The binder covers a stretch of strand and loop near the N-terminus of its target, a cyanophage Pam3 baseplate plug gp18 domain-containing protein. This surface mixes hydrophobic and charged side chains with exposed backbone.

Target sequence: MGISTIPLRAIASQSVNVILAGQPCTIDLRQRGGRQYLSLSLNGTPICQGVLLVNRSAIVRAAYTGFIGDIAVIDTQGDDAPEYTGWGTRWFLAFNDAV

Starting nanobody, numbered sequentially along the chain: EVQLQASGGGFVQPGGSLRLSCAASGSLSSLNEVGWFRQAPGKEREFVSAISNNRFGASYYADSVKGRFTISRDNSKNTVYLQMNSLRAEDTATYYCAPDSALDYLGDDGYWGQGTQVTVSS

Here is the predicted structure of the unmutated complex.
Amino acid sequence: MGISTIPLRAIASQSVNVILAGQPCTIDLRQRGGRQYLSLSLNGTPICQGVLLVNRSAIVRAAYTGFIGDIAVIDTQGDDAPEYTGWGTRWFLAFNDAV
Amino acid sequence: EVQLQASGGGFVQPGGSLRLSCAASGSLSSLNEVGWFRQAPGKEREFVSAISNNRFGASYYADSVKGRFTISRDNSKNTVYLQMNSLRAEDTATYYCAPDSALDYLGDDGYWGQGTQVTVSS
């Protein structure tokens, strides 16, 4: 059982290279229309692209893509979609390798 | 207190490459994160890239440099590097390296010391 928080900077757009459960991943976060969108790549291969982030919804959804685990947003202060200024204080990007 | 010194700037043609170095005066491993920032004349200081000392091996890039810049850490040399490829005129700036908390000081002129000048011109 492993749920971990992927550290994000509180900025509007970022690209993050992380190793998740031994998987070299790139997470791209983009700001559009006041909302945060996520793309995930594994070894340069897209797993998901342009997913609108909402609270508590699994992002990869156990895809057949070969990605081990899943990613979700956790709002620690309510039930709202993430705002970029709140990354690391109110909203957290969680990785769960037990799915 | 660990001090960070940026170096390796210079003049380069568009499409060229440079590698910047950020040398720590104390143990680099005592810092949770080291970041690169840049400031062009007349513009605000902006985030470029950062590398964390966490179990994920996380590295972060501003959208404007993704795919062109690579940050790395060499603990044996107590140094963080920024490899800058496919340089463009808009990358011309003074580059600074600093701890992760530097985002709290972007507007604080007293926080920032010397940097290293990168000039990309044809």

The binder's CDR2 and adjoining framework form backbone hydrogen bonds with target Ser15, Asn17 and Ile19. Binder Glu33, Phe47, Tyr60 and Leu103 surround Arg9 in a target loop, while binder Asp63 and Lys66 pair with target Arg30 and Asp28.

All structures and outcomes here are computed, and none has experimental support. Every swap is in the binder and is compared with the parent, the best design so far.

## Trial 1

Lysine in place of Gly57 (CDR2), with glutamate in place of Leu103 (CDR3), is predicted to make the binder stick more tightly. Gly57 only grazes target Asn17, whereas lysine rests against target Ile19. Glutamate turns simple packing on target Arg9 into a salt bridge. Either gain may outweigh the loss of binder Arg55's hydrogen bond to Ser4 and Phe56's contact with Val18. This becomes the parent.

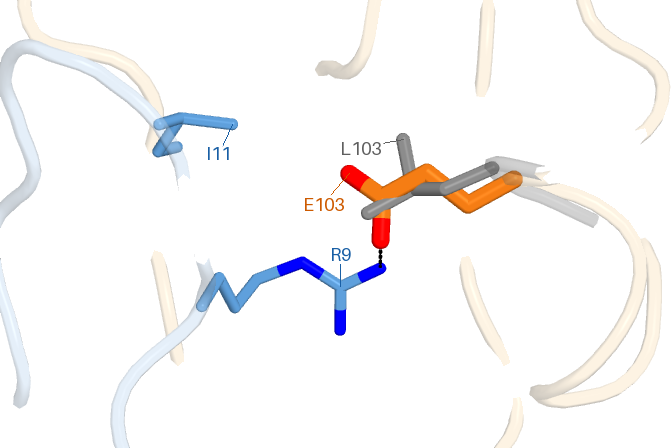
Glutamate in place of Leu103 beside Arg9 and Ile11, with the old side chain gray, the new one orange and target residues blue. In every panel, a dashed line is a polar contact in that particular model; the text follows the consensus of the predictions, so the two can differ.

## Trial 2

With alanine in place of Phe56 and leucine in place of Ala58, both in CDR2, much predicted affinity is lost. No reliable pose emerges. The parent's ring covers target Ser4, Thr5 and Pro7, which a methyl group probably cannot do, though leucine may also fit poorly beside target Val18. The parent stays.

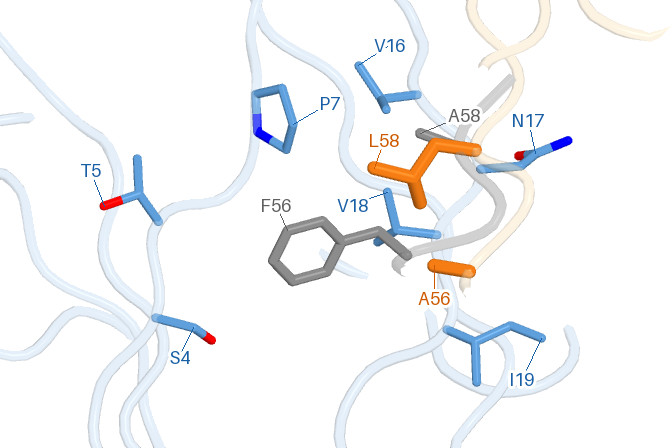
Alanine in place of Phe56 and leucine in place of Ala58, overlaid on the parent's pose near target Ser4, Thr5, Pro7 and Val18.

## Trial 3

Serine in place of Asn54, with glycine in place of Lys57, greatly hinders predicted binding. Docking becomes uncertain, and both swaps are dropped. Asn54 only brushes target Pro7, so losing lysine's contact with target Ile19 seems the likelier cause. Yet the starting design docks with Gly57, so this explanation is incomplete.

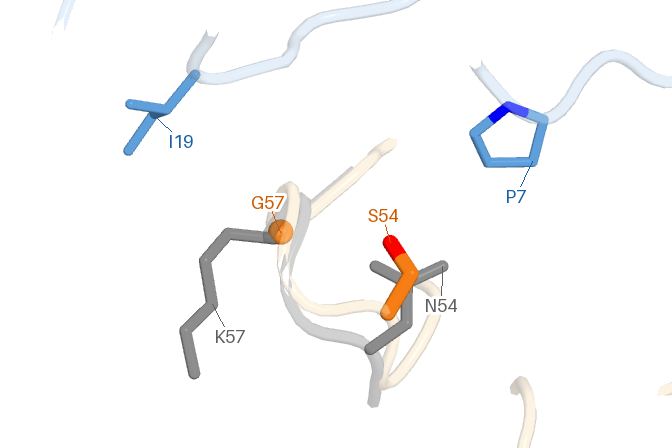
Glycine in place of Lys57 and serine in place of Asn54, with target Pro7 and Ile19.

## Trial 4

The computed verdict on serine in place of Ala50, isoleucine in place of Phe56, arginine in place of Lys57 and alanine in place of Ser59 is sharply reduced binding. The binder finds no dependable placement. In the parent, which is retained, Phe56 and Ser59 bond through their backbones to target Ile19 and Asn17. New side chains might disturb that pairing indirectly, but no single swap can be blamed.

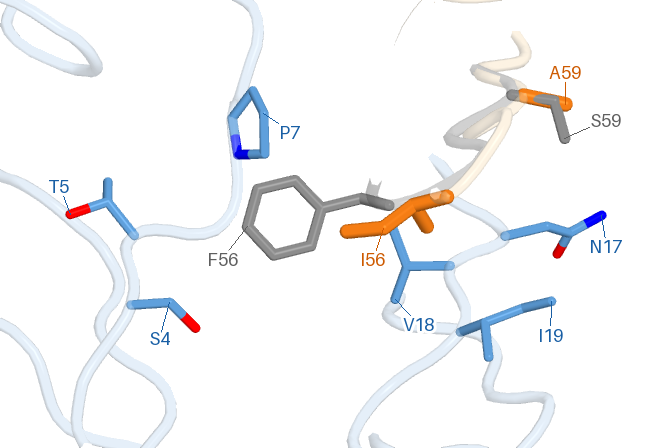
Isoleucine in place of Phe56 and alanine in place of Ser59, overlaid on the parent's pose near target Pro7, Asn17 and Ile19.

## Trial 5

Should tyrosine in place of Phe56 and proline in place of Ala58 be adopted, the target is expected to be held far more weakly. No clear pose survives, and neither is kept. Proline restricts the backbone between two residues bonded to the target strand, while tyrosine adds a hydroxyl to a ring lying against target Pro7. Either could be costly.

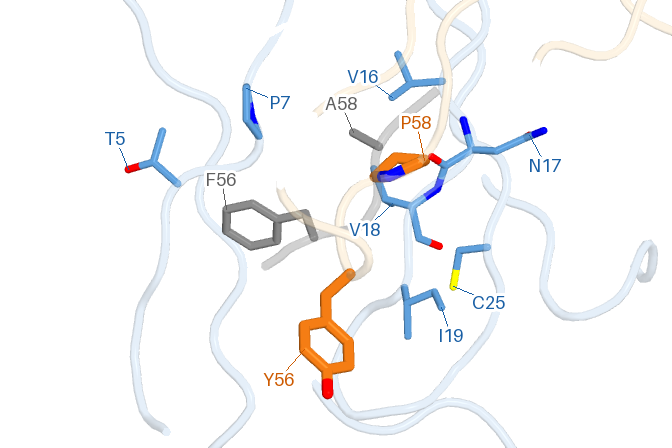
Tyrosine in place of Phe56 and proline in place of Ala58, overlaid on the parent's pose near target Pro7 and Val16 to Ile19.

## Trial 6

Put simply, serine in place of Arg55 and arginine in place of Ala58 make the modelled binder stick much less tightly. Its position is unresolved, and the parent stands. Arg55 scarcely reaches target Ser4, so suspicion falls on bringing a long, charged side chain up to hydrophobic target Val16 and Val18.

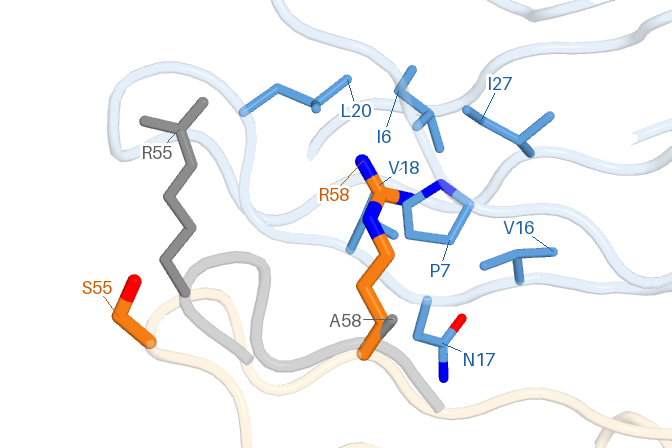
Arginine in place of Ala58 and serine in place of Arg55, overlaid on the parent's pose near target Ile6, Val16 and Val18.

## Trial 7

As a result of isoleucine in place of Phe56 and threonine in place of Ser59, predicted affinity falls steeply. No credible complex forms, so both are discarded. Each new side chain branches next to the backbone, which might crowd the hydrogen bonds to target Ile19 and Asn17.

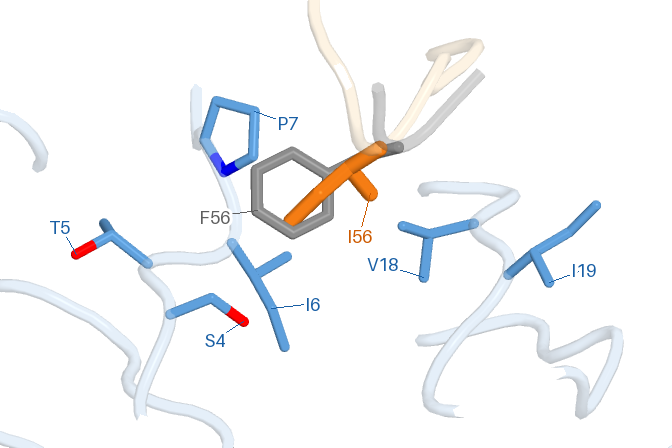
Isoleucine in place of Phe56, with target Ser4 to Pro7, Val18 and Ile19.

## Trial 8

For this binder, tyrosine in place of Phe56 with threonine in place of Ser59 severely hinders computed binding. The pose is again unreliable, and the parent remains. Keeping an aromatic ring beside target Pro7 is not enough. Each swap has now appeared in another unsuccessful pair, but neither has been tested alone.

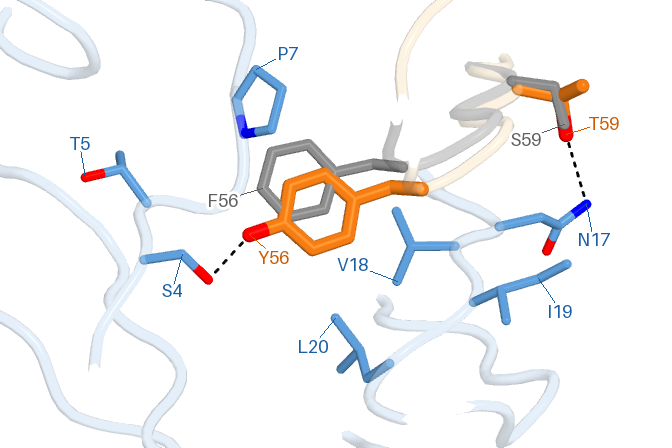
Tyrosine in place of Phe56 and threonine in place of Ser59, with target Pro7, Asn17 and Ile19.

## Trial 9

The verdict on aspartate in place of Glu33 (CDR1) and histidine in place of Tyr105 (CDR3) is improved predicted binding. The shorter acid keeps the salt bridge to target Arg9, and neither residue at 105 touches the target consistently. Binder Arg55 regains its bond to Ser4, and Phe56 its contact with Val18, suggesting a subtle reseating. Both swaps carry forward.

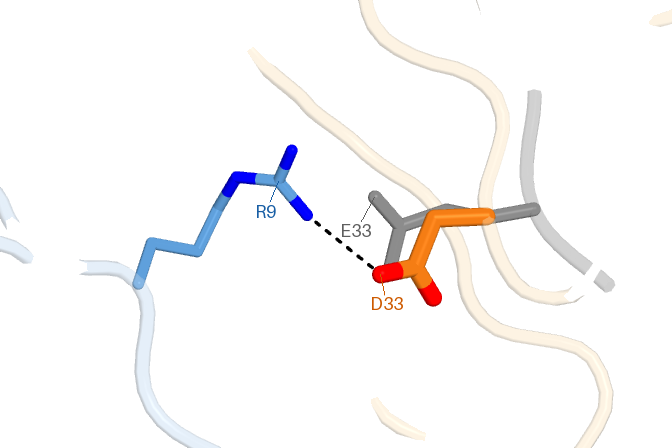
Aspartate in place of Glu33, with target Arg9.

## Trial 10

Should the binder take glutamate in place of Asp33, aspartate in place of Asn54, leucine in place of Glu103 and serine in place of Gly110, its modelled hold will be weaker. Position 33 still pairs with target Arg9, while 54 and 110 make little or no contact. Leucine packs against Arg9 and target Ile11 but gives up a salt bridge, a plausible source of the loss. The parent is unchanged.

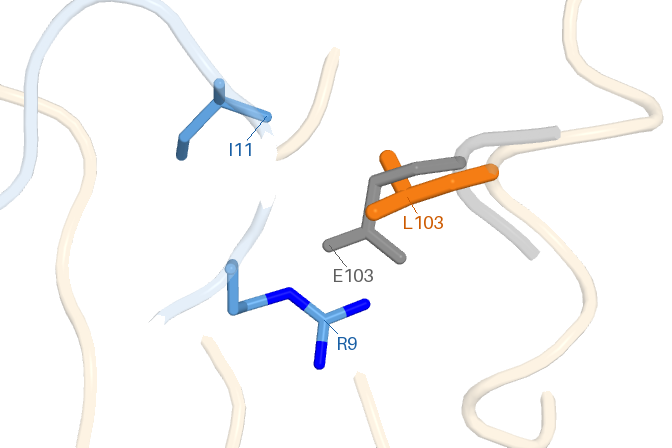
Leucine in place of Glu103, with target Arg9 and Ile11.

## Trial 11

Methionine in place of Phe56, leucine in place of Ser101, lysine in place of Gly107 and arginine in place of Gly110 together make for tighter predicted binding. Flexible, nonpolar methionine keeps the backbone bond to target Ile19 and the contacts with Thr5, Val18 and Leu20, exchanging Pro7 for Ser4 and Ile6. Of the CDR3 swaps, only Leu101 even grazes the target, at Leu8 and Arg9. Binder Arg55 loses its hydrogen bond. Methionine may drive the gain, but all four enter the parent together.

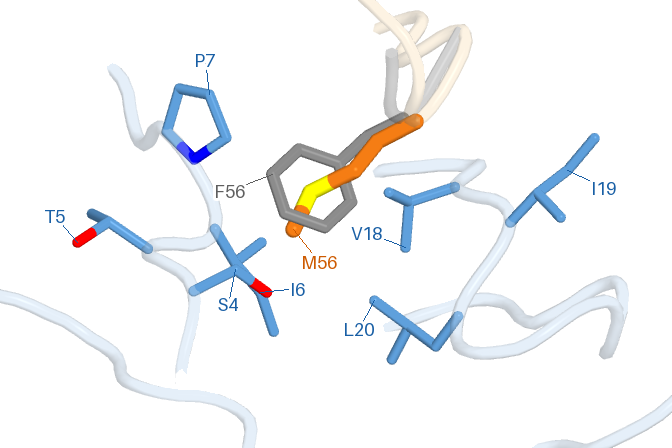
Methionine in place of Phe56, with target Ser4 to Pro7 and Val18 to Leu20.

## Trial 12

With glycine in place of Ala50, glutamine in place of Met56, isoleucine in place of Lys57 and tyrosine in place of Glu103, predicted affinity drops sharply. No trustworthy pose remains, and the set is rejected. Glutamine would bring a polar amide to target Val18 and Leu20, while target Arg9 would lose both its Glu103 salt bridge and its packing with Ala50. These costs may add up.

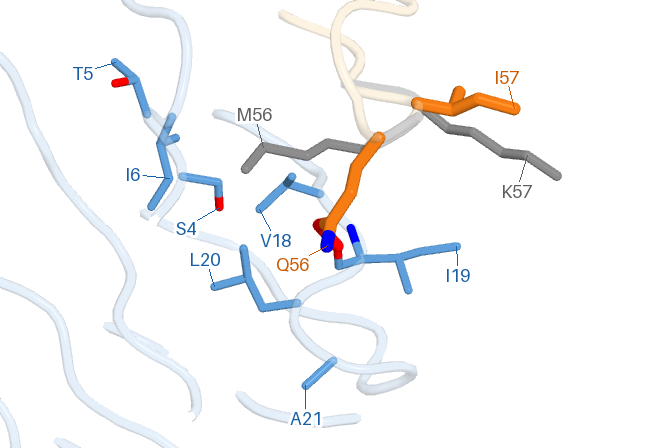
Glutamine in place of Met56 and isoleucine in place of Lys57, with target Ile6 and Val18 to Leu20.

## Trial 13

Serine in place of Asn54, with isoleucine in place of Ala58, helps predicted binding. Isoleucine packs against target Val18, which alanine only skims. That may compensate for binder Met56 leaving Thr5, Ile6 and Leu20. Ser54 makes no lasting contact, and its tolerance here points further toward Gly57 as the problem in trial 3. This is the new parent.

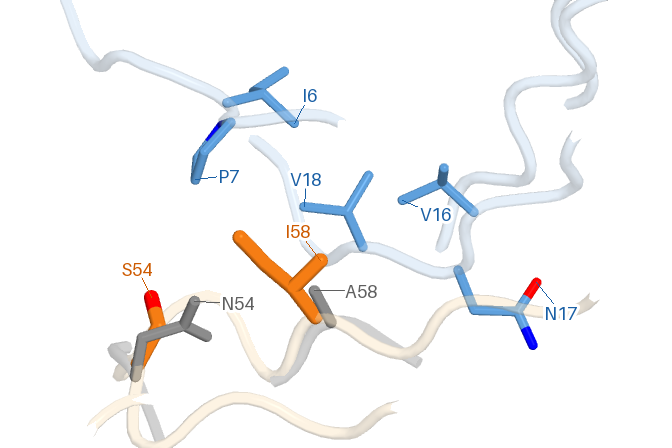
Isoleucine in place of Ala58 and serine in place of Asn54, with target Pro7 and Val16 to Val18.

## Trial 14

The computed verdict on threonine in place of Asp33 and glutamate in place of Lys57 is greatly reduced binding. Glutamate still lies against target Ile19, but neutral threonine loses hold of target Arg9, and the binder shifts. The missing salt bridge is the likelier cause, although the charge reversal at 57 may contribute. Neither swap is kept.

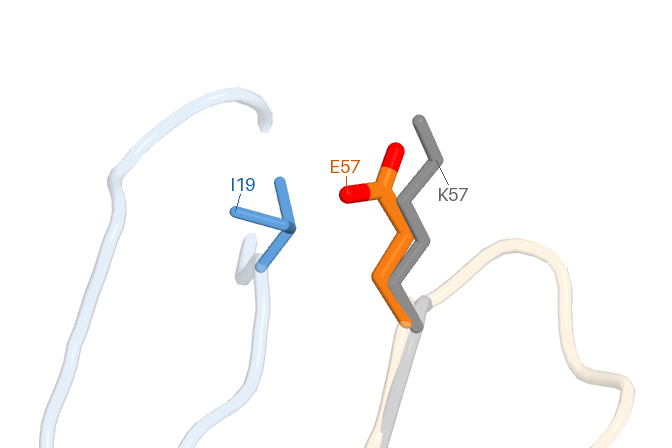
Glutamate in place of Lys57, with target Ile19.

## Trial 15

Should isoleucine in place of Arg55, valine in place of Ile58, threonine in place of Ser59 and arginine in place of Glu103 be adopted, a far weaker hold is predicted. No convincing pose is found, and the parent stays. Arginine at 103 would face target Arg9 with a like charge, and valine offers target Val18 less surface. Thr59 is again a suspect.

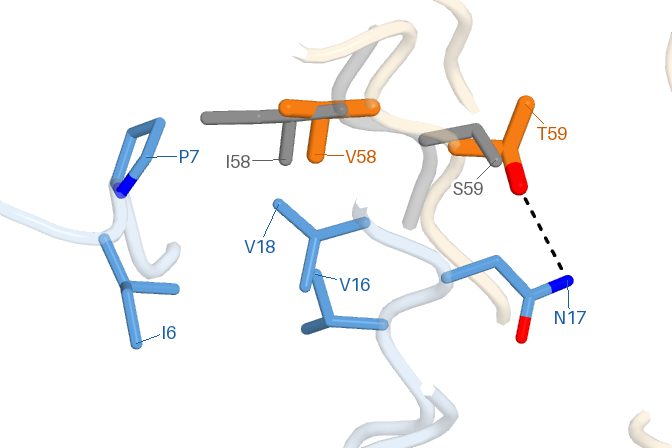
Valine in place of Ile58 and threonine in place of Ser59, with target Val16 to Val18.

## Trial 16

Tyrosine in place of Asp33, glutamate in place of Ala50, histidine in place of Lys57 and glutamine in place of Ser59 make the modelled binder stick far less tightly. It has no well-defined placement, so all are dropped. Target Arg9 loses an acidic partner, and a new acid at 50 does not rescue the design. Larger side chains beside Arg9 and target Asn17 may also cause crowding.

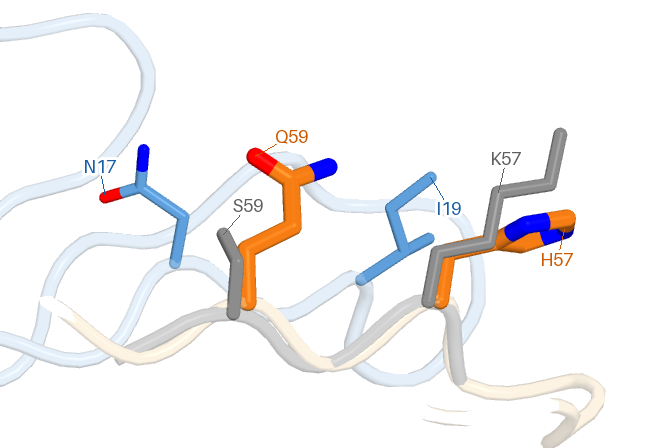
Glutamine in place of Ser59 and histidine in place of Lys57, with target Asn17 and Ile19.

## What the target wants

The best design comes from trial 13 and combines its swaps with those of trials 1, 9 and 11. It has a confidently modelled interface and is predicted to bind far better than the start.

Final sequence: EVQLQASGGGFVQPGGSLRLSCAASGSLSSLNDVGWFRQAPGKEREFVSAISNSRMKISYYADSVKGRFTISRDNSKNTVYLQMNSLRAEDTATYYCAPDLAEDHLKDDRYWGQGTQVTVSS

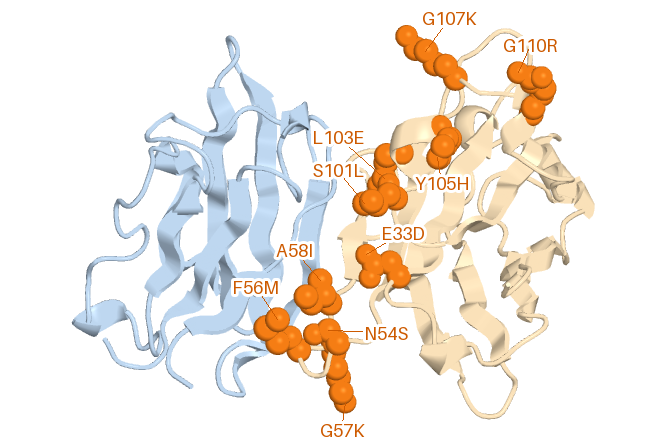
The final complex, with the target pale blue, the binder pale orange and side chains that differ from the start as orange spheres.

The predictions favor two acids around target Arg9, binder Asp33 and Glu103, supported by packing from Phe47 and Tyr60 and a backbone hydrogen bond involving Asp100. Along the target strand, they favor backbone pairing from binder positions 56, 59 and 61, with methionine (or phenylalanine) at 56 and isoleucine at 58 against Val18, lysine at 57 against Ile19, and serine at 59. The salt bridges from binder Asp63 and Lys66 to target Arg30 and Asp28 persist but are untested.

The predictions argue against removing either acid beside Arg9, replacing Ser59, putting small, polar or beta-branched residues at 56, or putting proline or charge at 58. Hydrophobicity alone is no guarantee at 58, where leucine and valine both appear in designs that fare poorly. Every swap comes with at least one other, so these single-position preferences remain inferences.